Engineer: The target is a DUF302 domain-containing protein from Chitinophaga: MKNAYHTLLLDHPFETVTAAAKTAITDNGWLLLHEINPRQILAGHGYHVPNARQLFFFHPSYLYALWQQDAAAVTEAPLKLLIQEMSPQQTCIRYINIDHHFQGYTENISPIVSSIREQQARVLAQVQATFSS

The starting design is a 92-residue minibinder: SKKFSKPQKKMLMQFGRMFYQYAKKNPSQFKKFAKNFKKQNKELRKFFGGGKTKKDREFIEFMEEEERLADIAAYGSDEEFERYMRRIEESS

The predicted pose of the binder on its target:
């Protein structure tokens, strides 16, 4: 029904898209907190999956703002992008639907959630603009 | 700085340590973050009515302290950062 996640499909190689995503995160005022390489981790356990990268990013001021209004909403932080190789020349980025994930909290967080949505959208728009020509 | 509660100071100390570690590992990337972090925080301020309430003013002051921590982690010496962190922790 309503998707908990959105997908941006890009006709560009995995490494190029991953680099653009990292740049977009920091260009838009987010701290790239952590990266997970699921293929590398799973390969260490004998499992084989396509190339992927999970990027965790957060914003300390947004975290504090959420905490002040509804401490339970901190559960939704940090934000994440999942970048997955679909083919040698096609990569997708999966990211949370902000409105879906923040539905169950006090209405007082709504202005903060709106700002988070706009800022995540700027990250994705910059990635998209990198490849639009 | 002296105006923060004990929980607020604990949070500032945690963010400061995180900023410092990130800055040491990725200096140029963290400088970019610190600059853009302040820029994005100007947008966040708009949602708090310009500090009309006491709660909004306290949030804005905390946010400004986070910005200062990011700047010192990005551009200050290790000694300056540690001194600043001690001042936050010891203020009451």
């Amino acid at each position: 029904m309503k998707n908990a996640y959105h997908t941006l499909l890009l006709d560009h190689p995995f490494e190029t898209v991953t680099a653009a995503a990292k740049t977009a995160i920091t260009d838009n005022g987010w701290l790239l907190l952590h990266e997970i390489n699921p293929r590398q981790i799973l390969a260490g356990h004998g499992y084989h999956v396509p190339n992927a990268r999970q990027l965790f990013f957060f914003h300390p001021s947004y975290l504090y703002a959420l905490w002040q209004q509804d401490a339970a909403a901190v559960t939704e932080a940090p934000l994440k992008l999942l970048i997955q190789e679909m083919s040698p020349q096609q990569t997708c980025i999966r990211y949370i639907n902000i409105d879906h994930h923040f539905q169950g909290y006090t209405e007082n967080i709504s202005p903060i959630v709106s700002s988070i949505r706009e800022q995540q959208a700027r990250v994705l728009a910059q990635v998209q603009a990198t490849f639009s020509s | 700085s002296k105006k923060f509660s004990k929980p607020q100071k604990k949070m500032l100390m945690q963010f400061g340590r995180m900023f410092y570690q990130y800055a040491k590992k990725n200096p140029s990337q963290f400088k970019k973050f610190a600059k853009n972090f302040k820029k994005q925080n100007k947008e966040l301020r708009k949602f708090f009515g310009g500090g009309k309430t006491k709660k909004d003013r306290e949030f804005i002051e905390f946010m400004e302290e986070e910005e200062r921590l990011a700047d010192i982690a990005a551009y200050g010496s290790d000694e300056e950062f540690e001194r600043y962190m001690r001042r936050i922790e010891e203020s009451s």

Where do they meet?

Analyst: Three binder helices cover a site that includes target T26 to L33, F58 to Q68, and the helix running from P111 to Q119. It mixes hydrophobic side chains, such as L31, F58 and P60, with polar ones, such as D27 and S61. All structures and binding changes here are computed predictions, not measurements.

Engineer: Each step edits the working design, the best so far. What happens with M18->K and F33->Y? Binder M18 rests on target L31 and F58, and binder F33 on target G29, W30 and L31.

Analyst: Predicted binding is greatly reduced, and no reliable pose emerges. Putting a charge and a hydroxyl against a largely nonpolar patch may be costly, though either edit could be responsible.

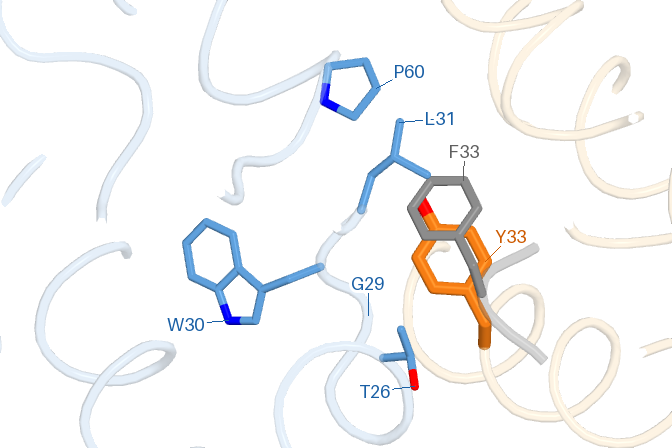
Binder F33->Y near target G29, W30 and L31, with the old side chain gray, the new one orange and target residues blue. Each close-up shows one of several predicted models, with close polar atoms joined by dashes; the discussion ignores those that don't recur across predictions.

Engineer: And F33->Y with F62->W? Binder F62 lies against target Y64.

Analyst: This pair reduces predicted binding, again leaving the pose uncertain. The recurrence of F33->Y suggests its hydroxyl fits poorly, but the bulkier tryptophan could also matter.

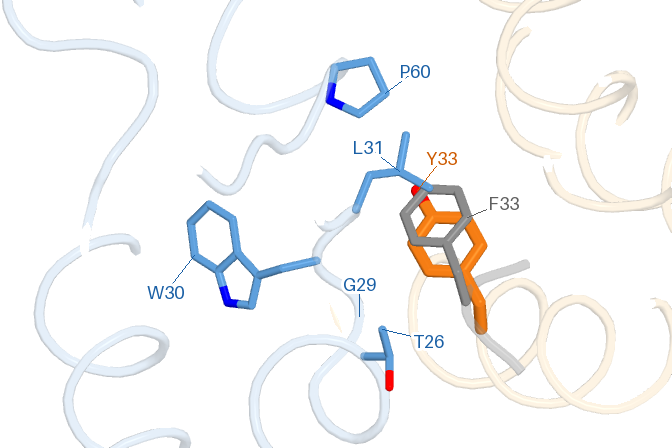
Binder F33->Y beside target T26, G29, W30, L31 and P60.

Engineer: What about N36->D and F62->Y? Binder N36 hydrogen-bonds to the backbone of target T26 and D27, while binder F62 touches target Y64.

Analyst: Predicted binding is reduced, with no trustworthy pose to inspect. Aspartate lacks asparagine's hydrogen-bond donor and brings negative charge near target D27, which plausibly hurts.

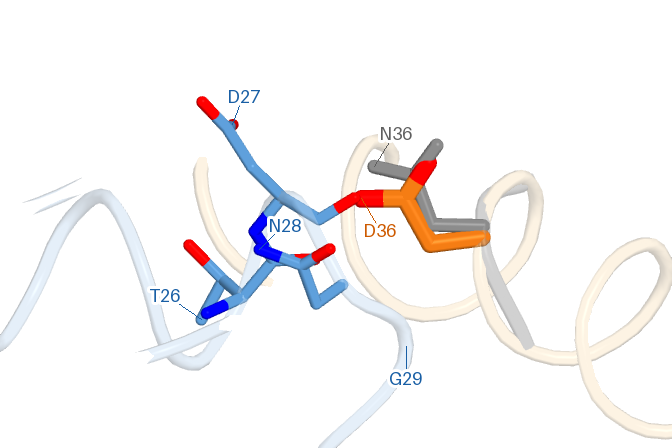
Binder N36->D near target T26, D27 and N28, with the variant superimposed on the earlier design's pose.

Engineer: Take K32->R and Q40->M. Binder K32 touches target T26 and forms a salt bridge with D27. Binder Q40 hydrogen-bonds to target Q119, R122 and the N28 backbone.

Analyst: Predicted binding is improved, and both edits enter the working design. Binder R32 keeps the salt bridge, while M40 settles among target G29, W30, H59, Y62 and Q119. A flexible nonpolar chain may suit that aromatic pocket better than an amide, although arginine could share the credit.

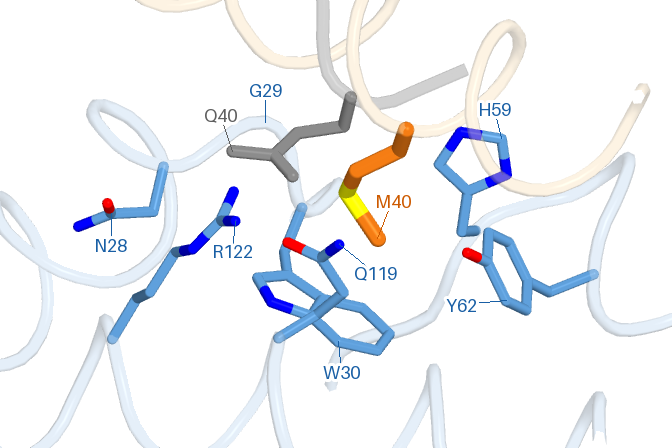
Binder Q40->M among target N28, G29, W30, H59, Y62, Q119 and R122.

Engineer: How do F59->L and E66->M fare? Binder F59 now contacts target S61, Y64 and A65, and binder E66 hydrogen-bonds to target S61.

Analyst: They greatly improve predicted binding, so both are kept. Binder L59 stays against target Y64 and A65, M66 leans on target P60, and the binder's K55 backbone gains a hydrogen bond to target Q68. Removing a partly buried charge and trimming a ring may let this helix sit better, but their shares can't be separated.

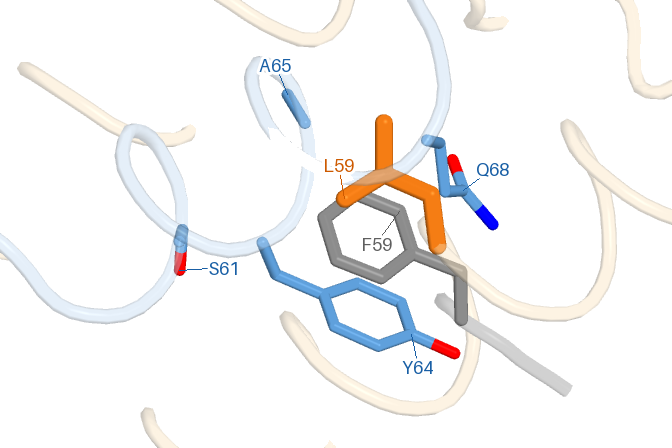
Binder F59->L beside target S61, Y64, A65 and Q68.

Engineer: Consider M40->V and E58->L. Binder M40 occupies its pocket, while binder E58 only grazes target Y64 and Q68.

Analyst: Predicted binding is sharply reduced. Binder V40 keeps target H59, Y62 and Q119 but misses G29 and W30, and L58 finds no lasting partner. Valine is probably too short, and losing an exposed glutamate may add a cost.

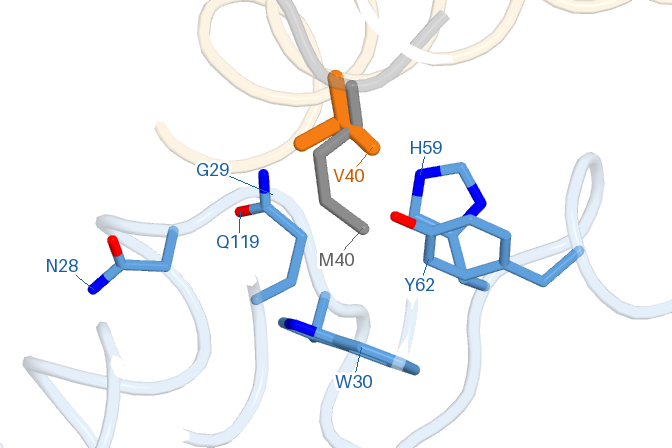
Binder M40->V among target G29, W30, H59, Y62 and Q119.

Engineer: What if the same two positions take rings, M40->F and E58->F?

Analyst: The result is a large reduction in predicted binding. Binder F40 touches target N28, G29, Q119 and R122, giving up W30, H59 and Y62. Binder F58 has no stable hold on the target. The rigid ring at 40 seems unable to follow methionine's path into the pocket.

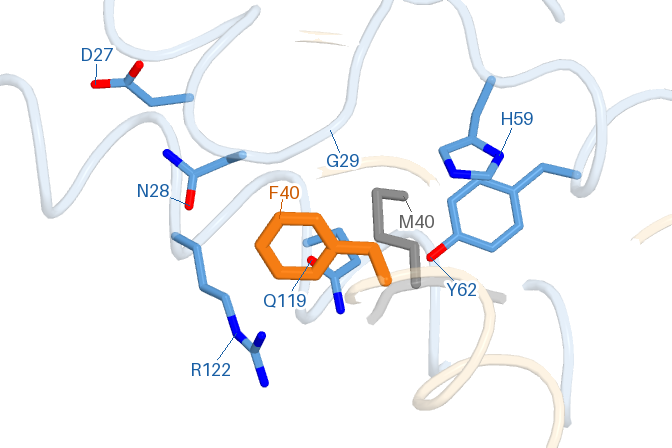
Binder M40->F near target N28, G29, H59, Y62, Q119 and R122.

Engineer: And E43->F with F62->K? Binder E43 brushes target Y62, S115 and Q119. Binder F62 now covers target P60, S61 and Y64.

Analyst: Here predicted binding is heavily reduced. Binder F43 meets target S115, but K62 retains only target Y64. Lysine probably cannot replace the ring's broad face over target P60 and S61, though the edit at 43 may contribute.

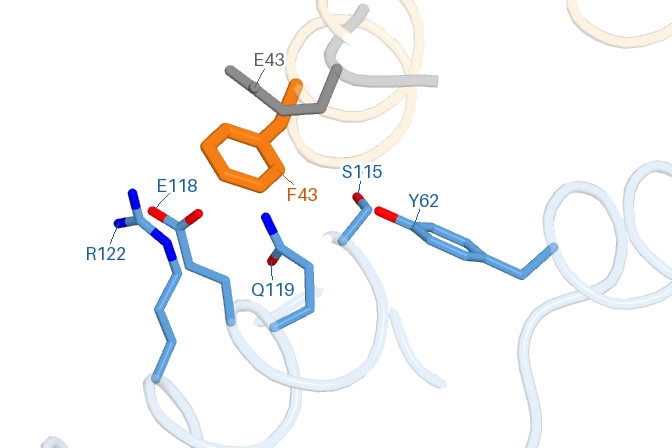
Binder E43->F near target Y62, S115, Q119 and R122.

Engineer: What do M11->Y and M40->W do? Binder M11 touches target Y64, and M40 reaches from target W30 across to Q119.

Analyst: Predicted binding is greatly reduced. Yet binder Y11 adds target W67 and a hydrogen bond to the Y64 backbone, while W40 keeps the pocket contacts and hydrogen-bonds to target S115. These contacts don't explain the loss. Crowding by the larger rings is one possibility.

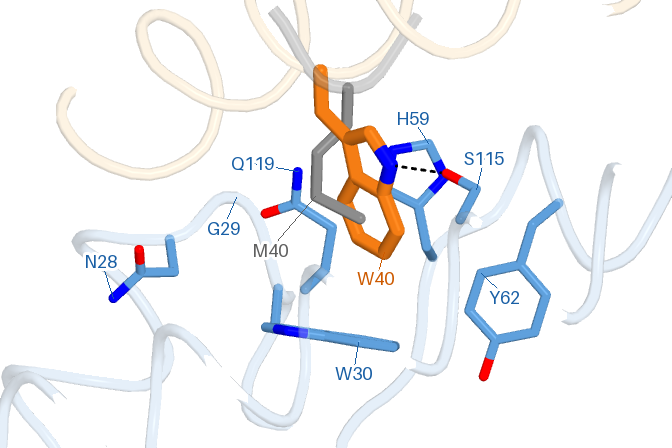
Binder M40->W among target G29, W30, H59, Y62, S115 and Q119.

Engineer: How about R32->Y and M40->A? Binder R32 pairs with target D27, and M40 fills the pocket beside target H59.

Analyst: They reduce predicted binding by a wide margin. Binder Y32 merely skims target T26, and A40 reaches only target H59. Both the broken salt bridge and the mostly vacated pocket are likely costs.

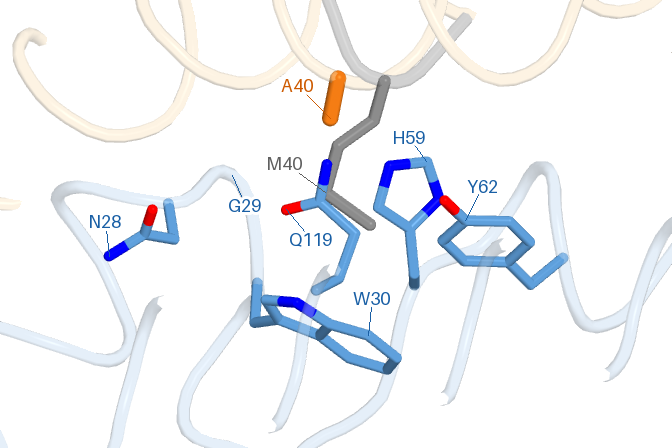
Binder M40->A near target G29, W30, H59, Y62 and Q119.

Engineer: Take Q8->G and F47->M. Binder Q8 hydrogen-bonds to target Y64, and binder F47 rests on target P111.

Analyst: Predicted binding is improved, and the working design takes both. Binder G8 hardly reaches target Y64, while M47 contacts target I112 as well as P111. Methionine may follow that hydrophobic surface more closely than a ring does. The hydrogen bond from 8 appears dispensable, though neither edit is tested alone.

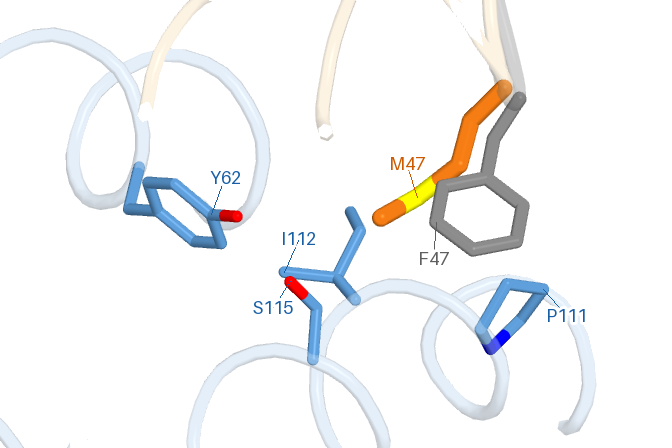
Binder F47->M beside target Y62, P111, I112 and S115.

Engineer: What about K39->Q and R87->K? Neither binder residue has a lasting contact with the target.

Analyst: Predicted binding is essentially unchanged, so the working design stands. The replacements also stay clear of the target, and mild polar swaps away from the interface probably matter little.

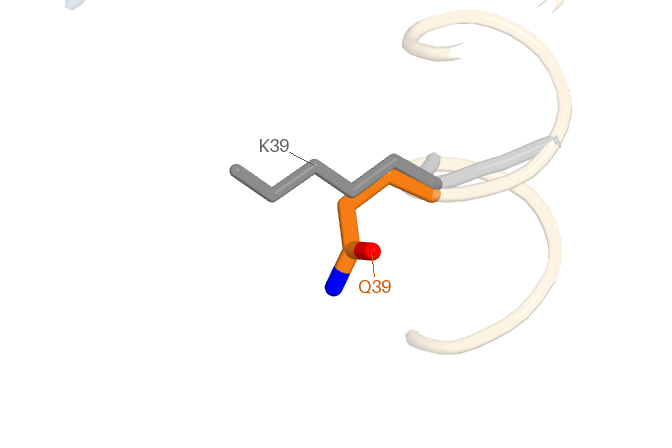
Binder K39->Q, with no target residue near enough to draw.

Engineer: And P7->V with R68->K? These binder residues also lack a regular partner on the target.

Analyst: They leave predicted binding about the same and are not kept. Binder V7 picks up target W67, while K68 remains out of contact. That extra touch at the rim seems to count for little.

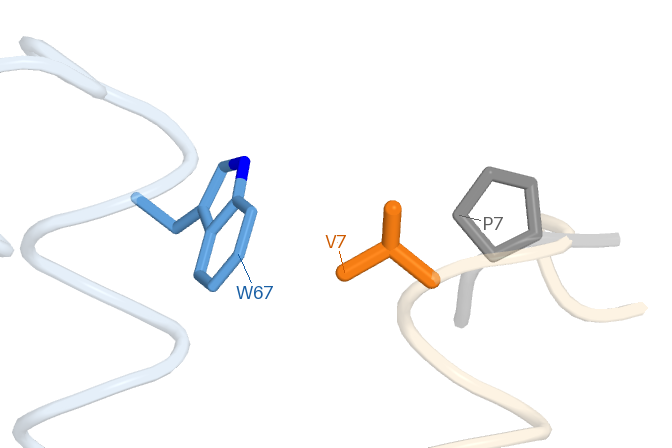
Binder P7->V beside target W67.

Engineer: What happens with K55->R and F62->Y? Binder K55 makes hydrogen bonds with target Q68 involving their backbones, and binder F62 covers target P60, S61 and Y64.

Analyst: Predicted binding is practically unchanged, and neither edit is adopted. Binder R55 preserves those bonds and lies against target Q68. Binder Y62 keeps the ring's contacts and adds a hydrogen bond to the target's P60 backbone. Tyrosine thus looks tolerated, which points toward N36->D in the earlier pairing, although the surrounding design has since changed.

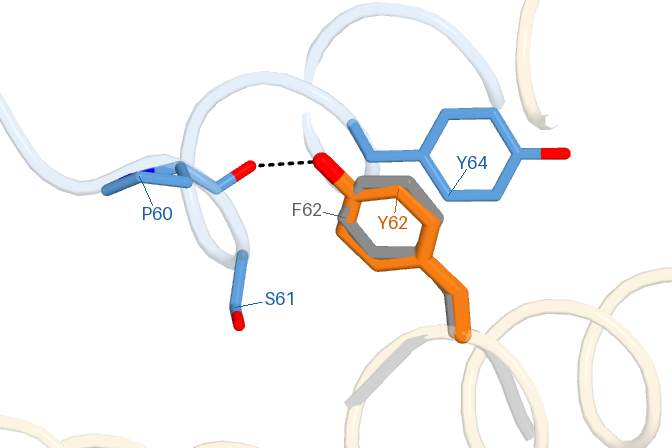
Binder F62->Y against target P60, S61 and Y64.

Engineer: Consider R32->E and L59->F. Binder R32 has its salt bridge to target D27, and binder L59 sits on target Y64 and A65.

Analyst: Predicted binding is strongly reduced, and the pose is no longer reliable. Glutamate would be expected to repel target D27. Restoring phenylalanine at 59 also undoes part of an earlier favorable pair, so both may contribute.

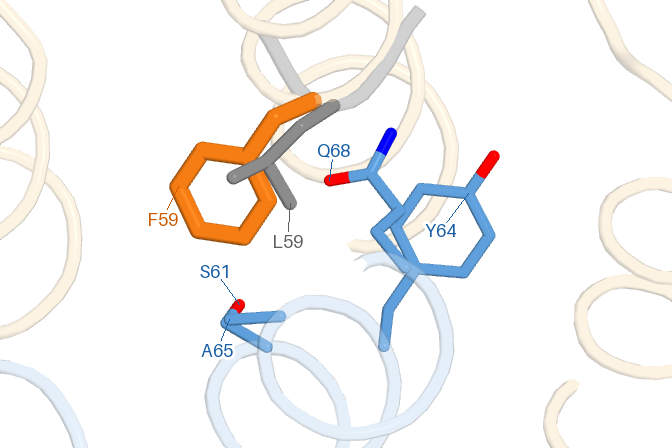
Binder L59->F near target S61, Y64, A65 and Q68.

Engineer: How do G8->F and F15->V fare? Binder G8 just grazes target Y64, while binder F15 spans target F58, P60 and L63.

Analyst: That combination reduces predicted binding. Binder F8 still scarcely meets target Y64, and V15 holds only target P60. Valine probably leaves much of this hydrophobic patch uncovered, with little compensation from position 8.

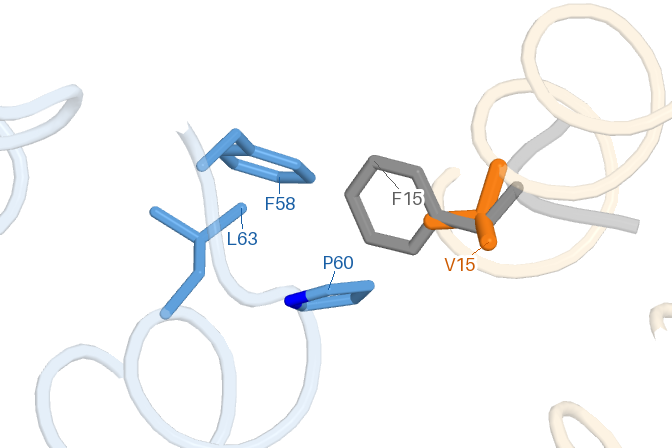
Binder F15->V beside target F58, P60 and L63.

Engineer: And N36->K with L59->W? Binder N36 touches target D27 and N28 and hydrogen-bonds to the D27 backbone. Binder L59 contacts target Y64 and A65.

Analyst: Predicted binding is much reduced. Binder K36 still touches target D27 but loses the hydrogen bond and N28. Binder W59 gives up target Y64, keeps A65 and hydrogen-bonds to the S61 backbone. Position 36 may need the short amide's geometry more than a complementary charge, and tryptophan may be too bulky at 59.

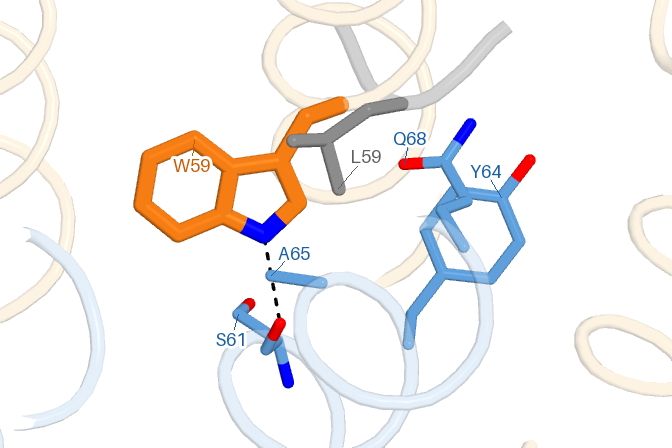
Binder L59->W near target S61, Y64, A65 and Q68.

Engineer: What about F15->L and F48->L? Binder F15 lies across target F58, P60 and L63, and binder F48 touches target I112.

Analyst: Predicted binding is reduced. Binder L15 keeps only target F58, and L48 loses its hold on the target. Leucine is hydrophobic but apparently lacks the reach of these rings, consistent with valine at 15.

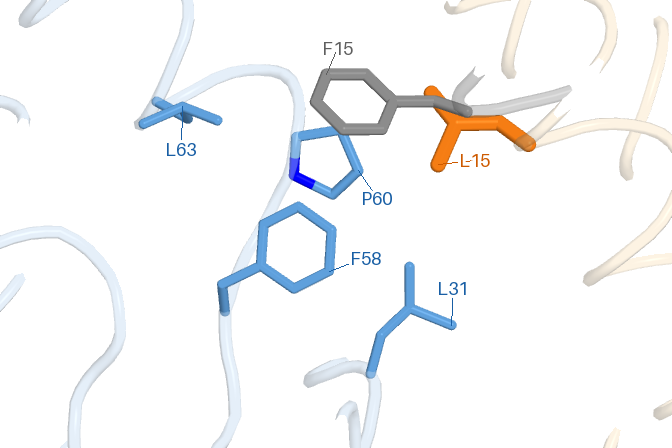
Binder F15->L beside target L31, F58, P60 and L63.

Engineer: Which design comes out best overall?

Analyst: The working design carrying Q8->G, K32->R, Q40->M, F47->M, F59->L and E66->M. Its interface is modelled with confidence, and predicted binding is greatly improved over the start. Its sequence is: SKKFSKPGKKMLMQFGRMFYQYAKKNPSQFKRFAKNFKKMNKELRKMFGGGKTKKDRELIEFMEEMERLADIAAYGSDEEFERYMRRIEESS

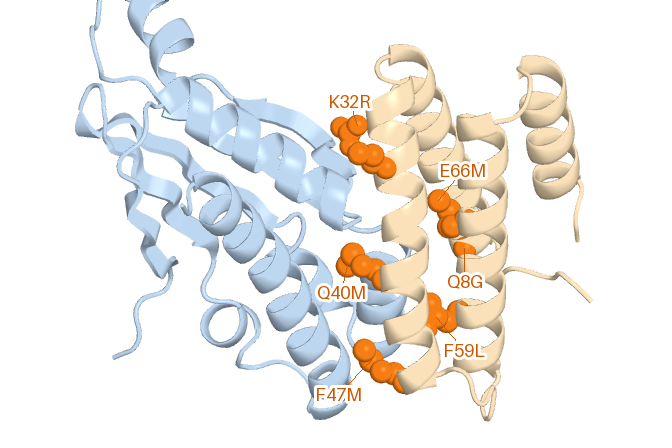
The final complex, with the target pale blue, the binder pale orange and side chains that differ from the start as orange spheres.

Engineer: So what does this target want from a binder?

Analyst: The predictions favor closely fitted hydrophobic side chains, bearing in mind that the edits all come in pairs. Binder F15, M18 and F33 cover the patch around target L31 and F58, and an aromatic ring at binder 62 covers target P60, S61 and Y64. Methionine suits binder 40, in the pocket by target W30, H59 and Y62, and binder 66, against target P60. Binder M47 and F48 cover target P111 and I112 between them, and compact L59 fits against target Y64 and A65.

On the polar side, the predictions favor a positive charge at binder 32 facing target D27, and asparagine at 36 to bond with the target's backbone. They disfavor designs with acids near target D27, added polarity at binder 18 or 33, lysine at 62, smaller side chains at 15 or 48, rings at 59, or short or aromatic residues at 40. Extra hydrogen bonds and rim contacts do not by themselves ensure better predicted binding.